Scientist: A phenylalanine on one of the target's strands meets four side chains from the minibinder's first helix. The target is an RNase H type-1 domain-containing protein from Aromia moschata: MESSVNHTDGSKIGDKAGAGVYGKIKRTKLSFALGSYGSVFQAEIYAILACGMEILKTAPKRRTIQICTDSQAALMAIESSKVKSRPVLDCKKILNGLASCNRVILTWVPGHSGVPGNEEADRLARLGSIGYPIGPEPILGVPYGGFNHERAPKGAA

Our working design starts as: DDEDDKQWHIFWIQLQFMLLASKYEEKIREESKGLSRKERRKYYKKRLKEIAEKEEIELPPDDDEGLITKKEYDEILESAINSFIDMVFEDE

In silico complex, binder last:
Amino acid sequence: MESSVNHTDGSKIGDKAGAGVYGKIKRTKLSFALGSYGSVFQAEIYAILACGMEILKTAPKRRTIQICTDSQAALMAIESSKVKSRPVLDCKKILNGLASCNRVILTWVPGHSGVPGNEEADRLARLGSIGYPIGPEPILGVPYGGFNHERAPKGAA
Amino acid sequence: DDEDDKQWHIFWIQLQFMLLASKYEEKIREESKGLSRKERRKYYKKRLKEIAEKEEIELPPDDDEGLITKKEYDEILESAINSFIDMVFEDE
């Protein structure tokens, strides 16, 4: 195969997040349980990172690699020259590494609109959301968004 | 900050395991041909633990000893193994 199309998605069910990766050509299916680690945005980024790492393990050269996401925020963060997030930085590093030997295309696709690859990635992300918790409870990170704000002040006894 | 870094370390360990496990999944499936579903799940768990120990999953390159204890690492790995097995057996 000289090219591949890969789909990534992040999802949150209740306070649990998951990431999914689906590659039709290689029938790649990855599902990650992310626990209560922040927002759907972080899950989207983790999905793209995982997709890049999966592709990189075969060390492809001279391929066209398309990675599809329904998150414009994730695309904007990855393309930005200013990075304040470790997951976004690592995402950029992996994608730039792939791009040194390949043509890498990040593509926006509409979410929940019948795009089959995106729907499969979404299913895998939701599966991750309901999977095993990752790490002990002190490491589960920030609960659902509204409660995060109430717990933000340090020293509140 | 430290909690964001810890969350990233947890994800990184899980990611490295999933990449390793997917590399060996077909071999483990062939090795367990003919076993019952319960025996196959048990076999997968044993084999994945052996593989993870032998391959020594790489910790993140910065600040790796300050954020994840050995006990936490083992718990993350155990959770990742169980999640991978559930995903594999979902397709059956």

Colleague: Every structure and binding effect we discuss is computed rather than measured.

Scientist: What about tryptophan in place of Met87, which rests against the target's Leu30 and Ser31?

Colleague: Predicted binding is weaker, with no reliable pose. The rigid ring may fit less easily than flexible methionine.

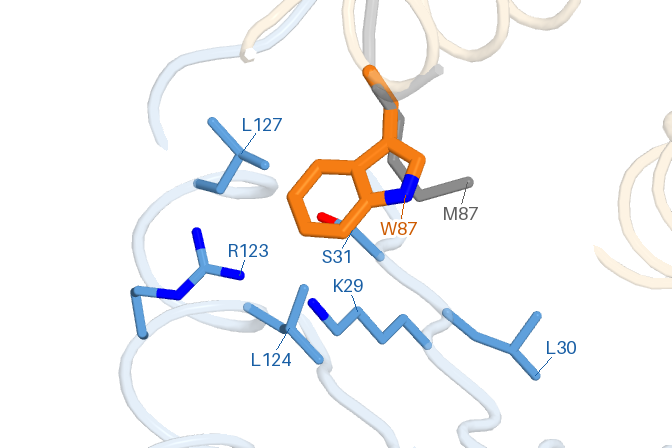
Tryptophan (orange) in place of Met87 (gray), overlaid on the earlier pose, with target residues including Leu30 and Ser31 (blue). Throughout, dashed lines are the polar contacts of just the one model drawn; the description keeps to bonds found in a majority of the models.

Scientist: And phenylalanine in place of Leu19, which touches the target's helical Met53 and Glu54?

Colleague: That weakens predicted binding and leaves the placement uncertain. An aromatic ring is perhaps too bulky here.

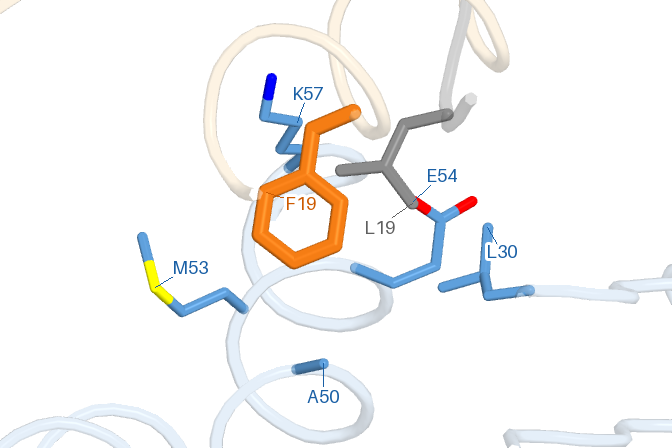
Phenylalanine in place of Leu19, with target Met53 and Glu54.

Scientist: The next trial puts glutamate in place of Gln7 and histidine in place of Gln14. Gln7 touches target Tyr37; Gln14 meets target Phe32 and Ile134 and hydrogen-bonds to Ala33's backbone.

Colleague: Predicted binding is weaker, without a dependable pose. Losing that backbone bond could matter, but neither substitution is tested alone.

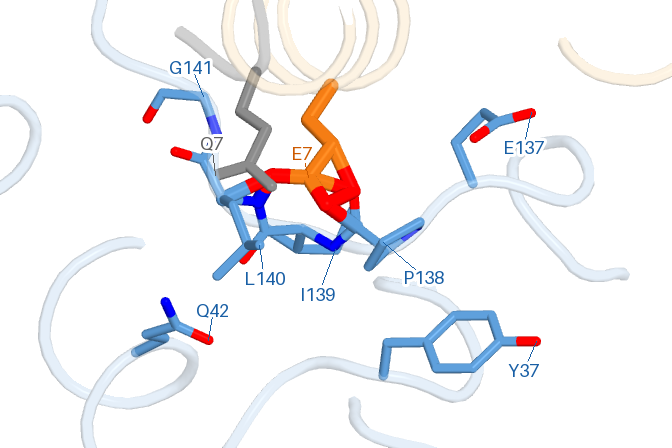
Glutamate in place of Gln7, with target Tyr37 and Glu137.

Scientist: How about tryptophan in place of Gln16, which only grazes target Met53?

Colleague: The prediction is weaker binding. No trustworthy pose emerges, so contacts cannot explain it.

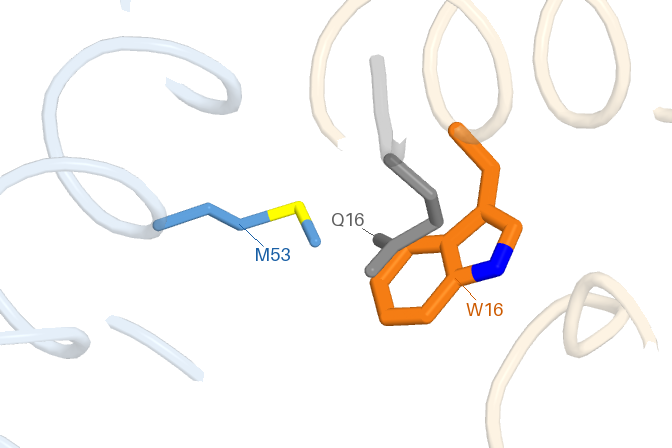
Tryptophan in place of Gln16, with target Met53.

Scientist: And leucine in place of Asp91, on the third helix, just brushing target Lys29?

Colleague: Predicted binding weakens, and the pose is unresolved. An acid probably suits the target's nearby Lys29 and Arg123 better than a hydrocarbon does.

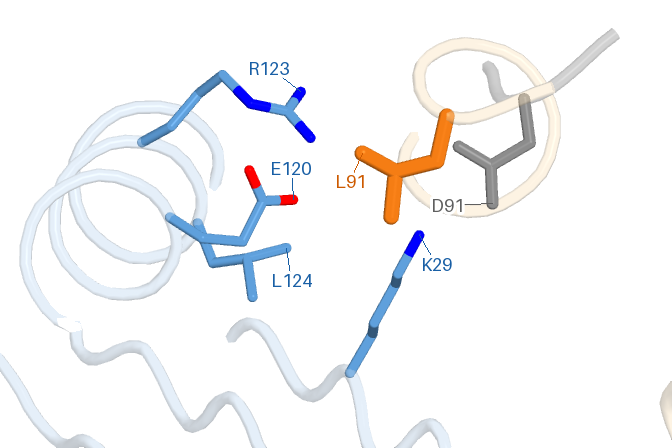
Leucine in place of Asp91, with target Lys29 and Arg123.

Scientist: Still from the starting sequence, what about asparagine in place of Ser83, which scarcely reaches target Tyr132?

Colleague: Predicted binding is much stronger, making this the working design. Asn83 lies against the target's Gly131 and Tyr132 and hydrogen-bonds to the latter's backbone, apparently spanning a gap serine cannot. The binder also shifts, its Gln7 bonding to target Leu34's backbone.

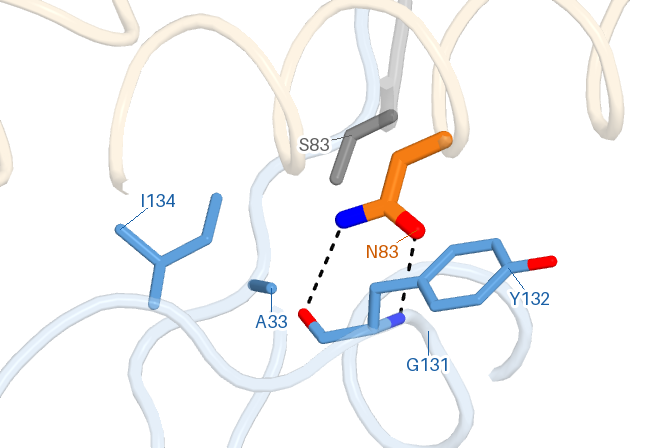
Asparagine in place of Ser83, with target Gly131 and Tyr132.

Scientist: What happens with aspartate in place of Met18, which now covers the target's Leu30, Ser31 and Phe32?

Colleague: Binding is predicted to be weaker. The pose moves, and aspartate keeps only the Phe32 contact. A short, charged group is probably a poor cover for this largely nonpolar patch.

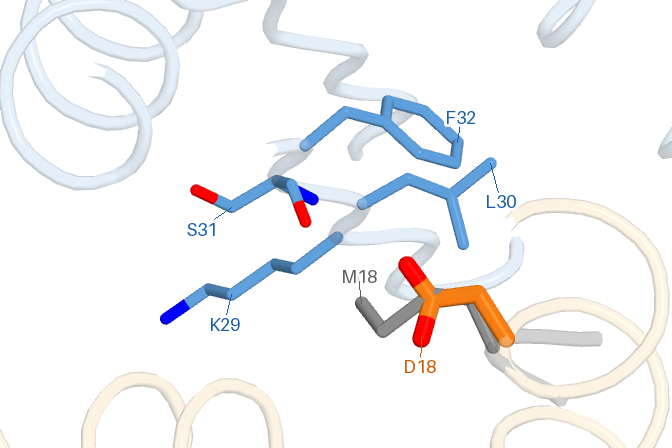
Aspartate in place of Met18, with target Leu30, Ser31 and Phe32.

Scientist: And glutamine in place of Asn83, the partner of target Gly131 and Tyr132?

Colleague: Predicted binding comes out weaker. In a shifted pose, glutamine bonds instead to the target's Ser31 and Leu127's backbone. One extra methylene seems to carry the amide away from its better partner, so asparagine stays.

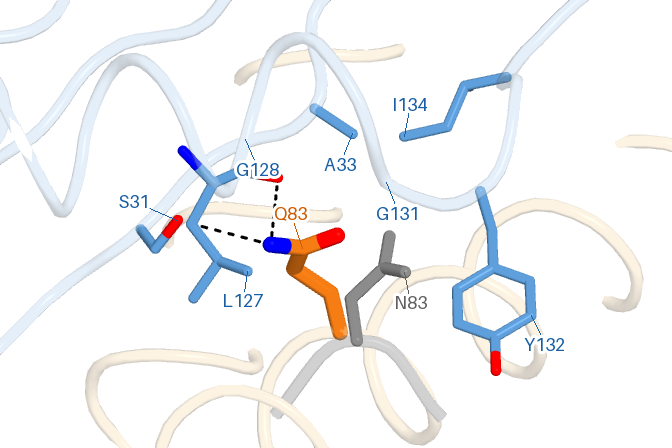
Glutamine in place of Asn83, with target Ser31, Leu127 and Tyr132.

Scientist: What about glutamate in place of Asp2, which has no lasting target contact?

Colleague: Predicted binding is essentially unchanged. Although the pose adjusts, glutamate finds no steady partner either, which may be why. Asp2 remains.

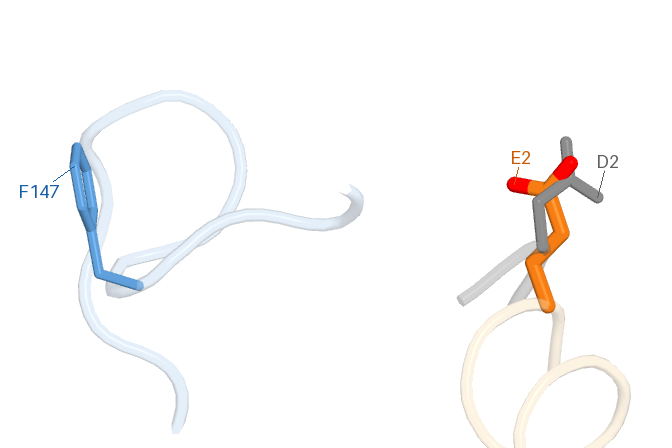
Glutamate in place of Asp2, with target Phe147.

Scientist: Take tyrosine in place of Asp62 with threonine in place of Ile76. Asp62, in a loop, forms a salt bridge with target Arg86, while Ile76 leans on target Ile134.

Colleague: Predicted binding is far weaker, with no credible pose. Removing the charge, reducing the nonpolar surface, or both could be responsible.

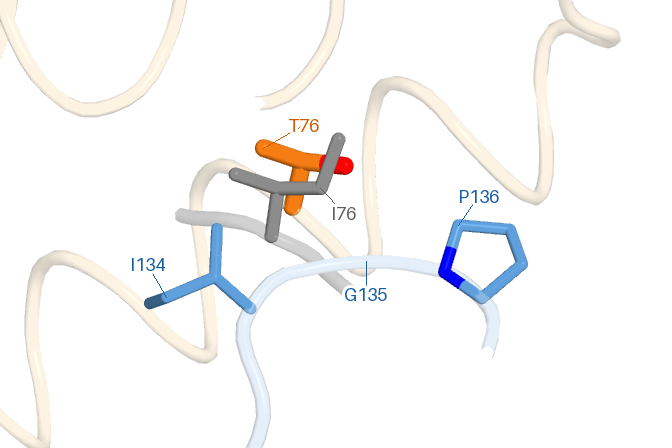
Threonine in place of Ile76, with target Ile134, Gly135 and Pro136.

Scientist: And tyrosine in place of Phe11, which sits among the target's Phe32, Leu34, Tyr46 and Leu49?

Colleague: This strengthens predicted binding and joins the working design. With the pose shifted, the ring touches target Leu34, Tyr37 and Tyr46, and Tyr11 hydrogen-bonds to the backbones of Leu34 and Gly38. The hydroxyl likely adds polar anchoring while preserving aromatic packing, though the binder's Gln7 loses its own bond to Leu34.

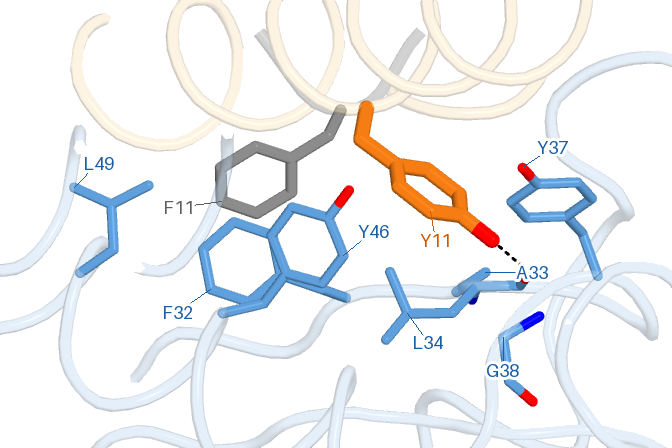
Tyrosine in place of Phe11, with target Leu34, Gly38 and Tyr46.

Scientist: How does phenylalanine in place of Met18 fare, with methionine now touching only target Phe32?

Colleague: Much weaker binding is predicted, and the binder cannot be placed reliably. That strand may need a side chain that bends to fit.

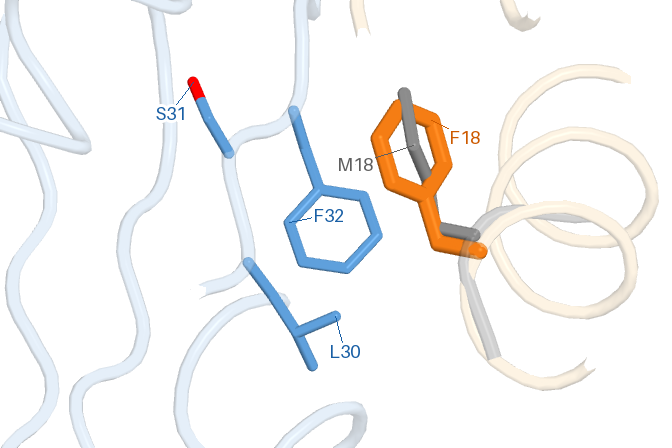
Phenylalanine in place of Met18, overlaid on the earlier pose, with target Leu30, Ser31 and Phe32.

Scientist: Consider lysine in place of Glu3 with isoleucine in place of Leu19. Glu3 skims target Tyr37, and Leu19 contacts target Met53 and Glu54.

Colleague: Together they give stronger predicted binding, and both are kept. Lys3 has no stable partner. Ile19 retains leucine's contacts and adds target Lys57, which also gains a hydrogen bond from the binder's Gln16. The new contacts may help, but this trial cannot separate the substitutions.

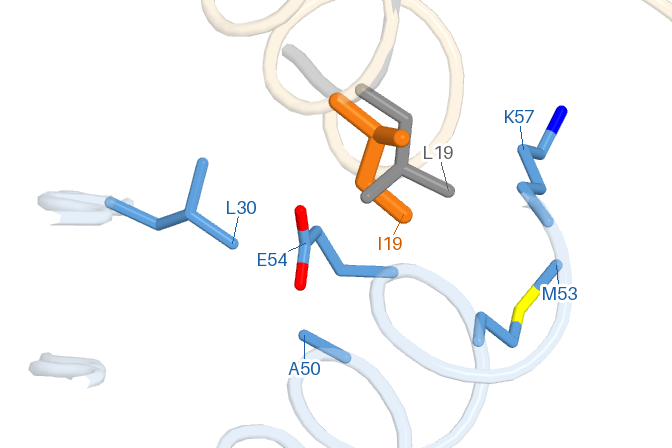
Isoleucine in place of Leu19, with target Met53, Glu54 and Lys57.

Scientist: What about tyrosine in place of Trp8, plus phenylalanine in place of Met18? Trp8 touches the target's Tyr46, Leu49, Arg86, Pro87 and Asp90, hydrogen-bonding to the last; Met18 still meets target Phe32.

Colleague: Predicted binding is far weaker. Tyr8 keeps the Asp90 bond but loses Leu49, Phe18 still touches Phe32, and the binder's Leu15 loses contact with target Tyr46. Since Phe18 is already very costly alone, tyrosine's share is unclear.

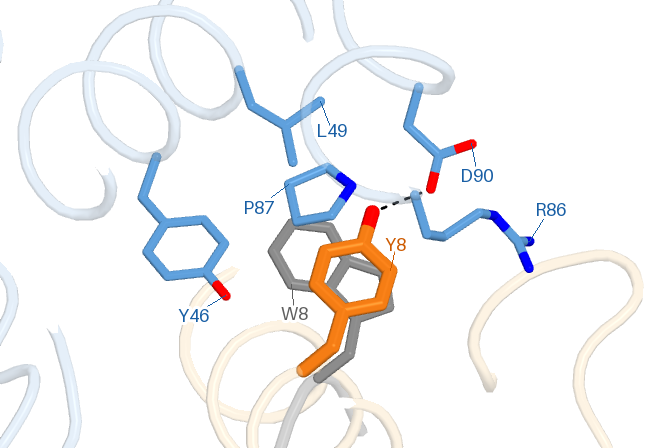
Tyrosine in place of Trp8, with target Tyr46, Leu49 and Asp90.

Scientist: And glutamate in place of Gln16, with lysine in place of Ser79? The old residues hydrogen-bond to the target's Lys57 and Pro133's backbone, respectively.

Colleague: Predicted binding stays about the same, so neither is kept. Glu16 forms a salt bridge with Lys57, while Lys79 trades the backbone bond for contact with target Tyr132 and Ile134. The effects may cancel, or both may be small.

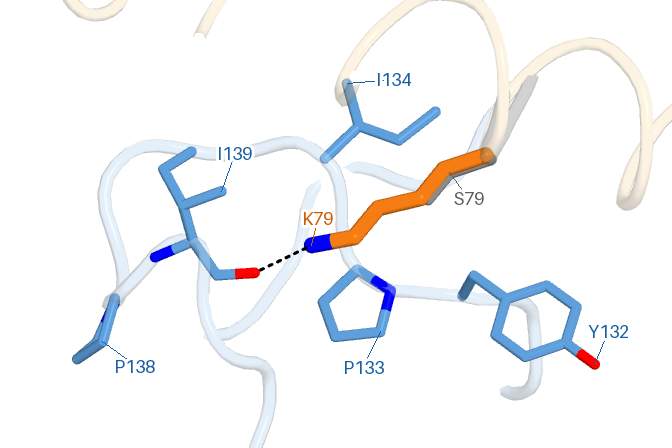
Lysine in place of Ser79, with target Tyr132, Pro133 and Ile134.

Scientist: Which design is best overall?

Colleague: The one carrying Lys3, Tyr11, Ile19 and Asn83, with a confidently modelled interface and much stronger predicted binding than the start: DDKDDKQWHIYWIQLQFMILASKYEEKIREESKGLSRKERRKYYKKRLKEIAEKEEIELPPDDDEGLITKKEYDEILESAINNFIDMVFEDE

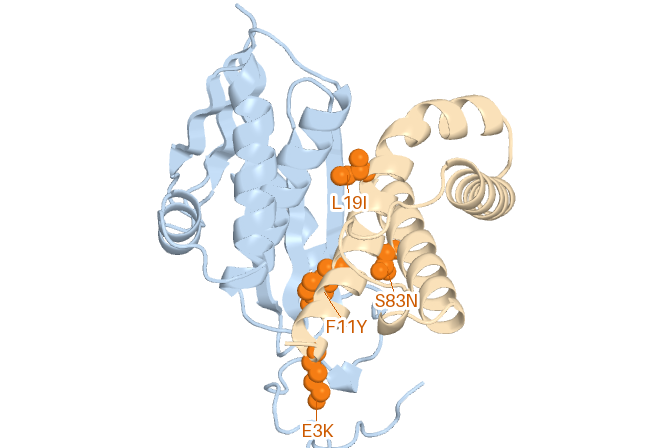
The final complex, target pale blue and binder pale orange, with side chains that differ from the start as orange spheres.

Scientist: So what does this target want from a binder?

Colleague: The predictions favor nonpolar packing combined with hydrogen bonds to the target's backbone. The clearest cases are asparagine at binder position 83, reaching Tyr132, and tyrosine at 11, reaching Leu34. They also favor flexible methionine at 18 against target Phe32, methionine over tryptophan at 87, and a branched aliphatic residue at 19 beside target Met53.

The binder's Trp8, Gln14, Leu15 and Ile76 fill out the modelled interface, though none is tested alone, and its acids at 90 and 91 pair with target Arg123. The predictions argue against bulky aromatics at binder positions 16, 18, 19 and 87, aspartate at 18, a longer amide at 83, and leucine at 91.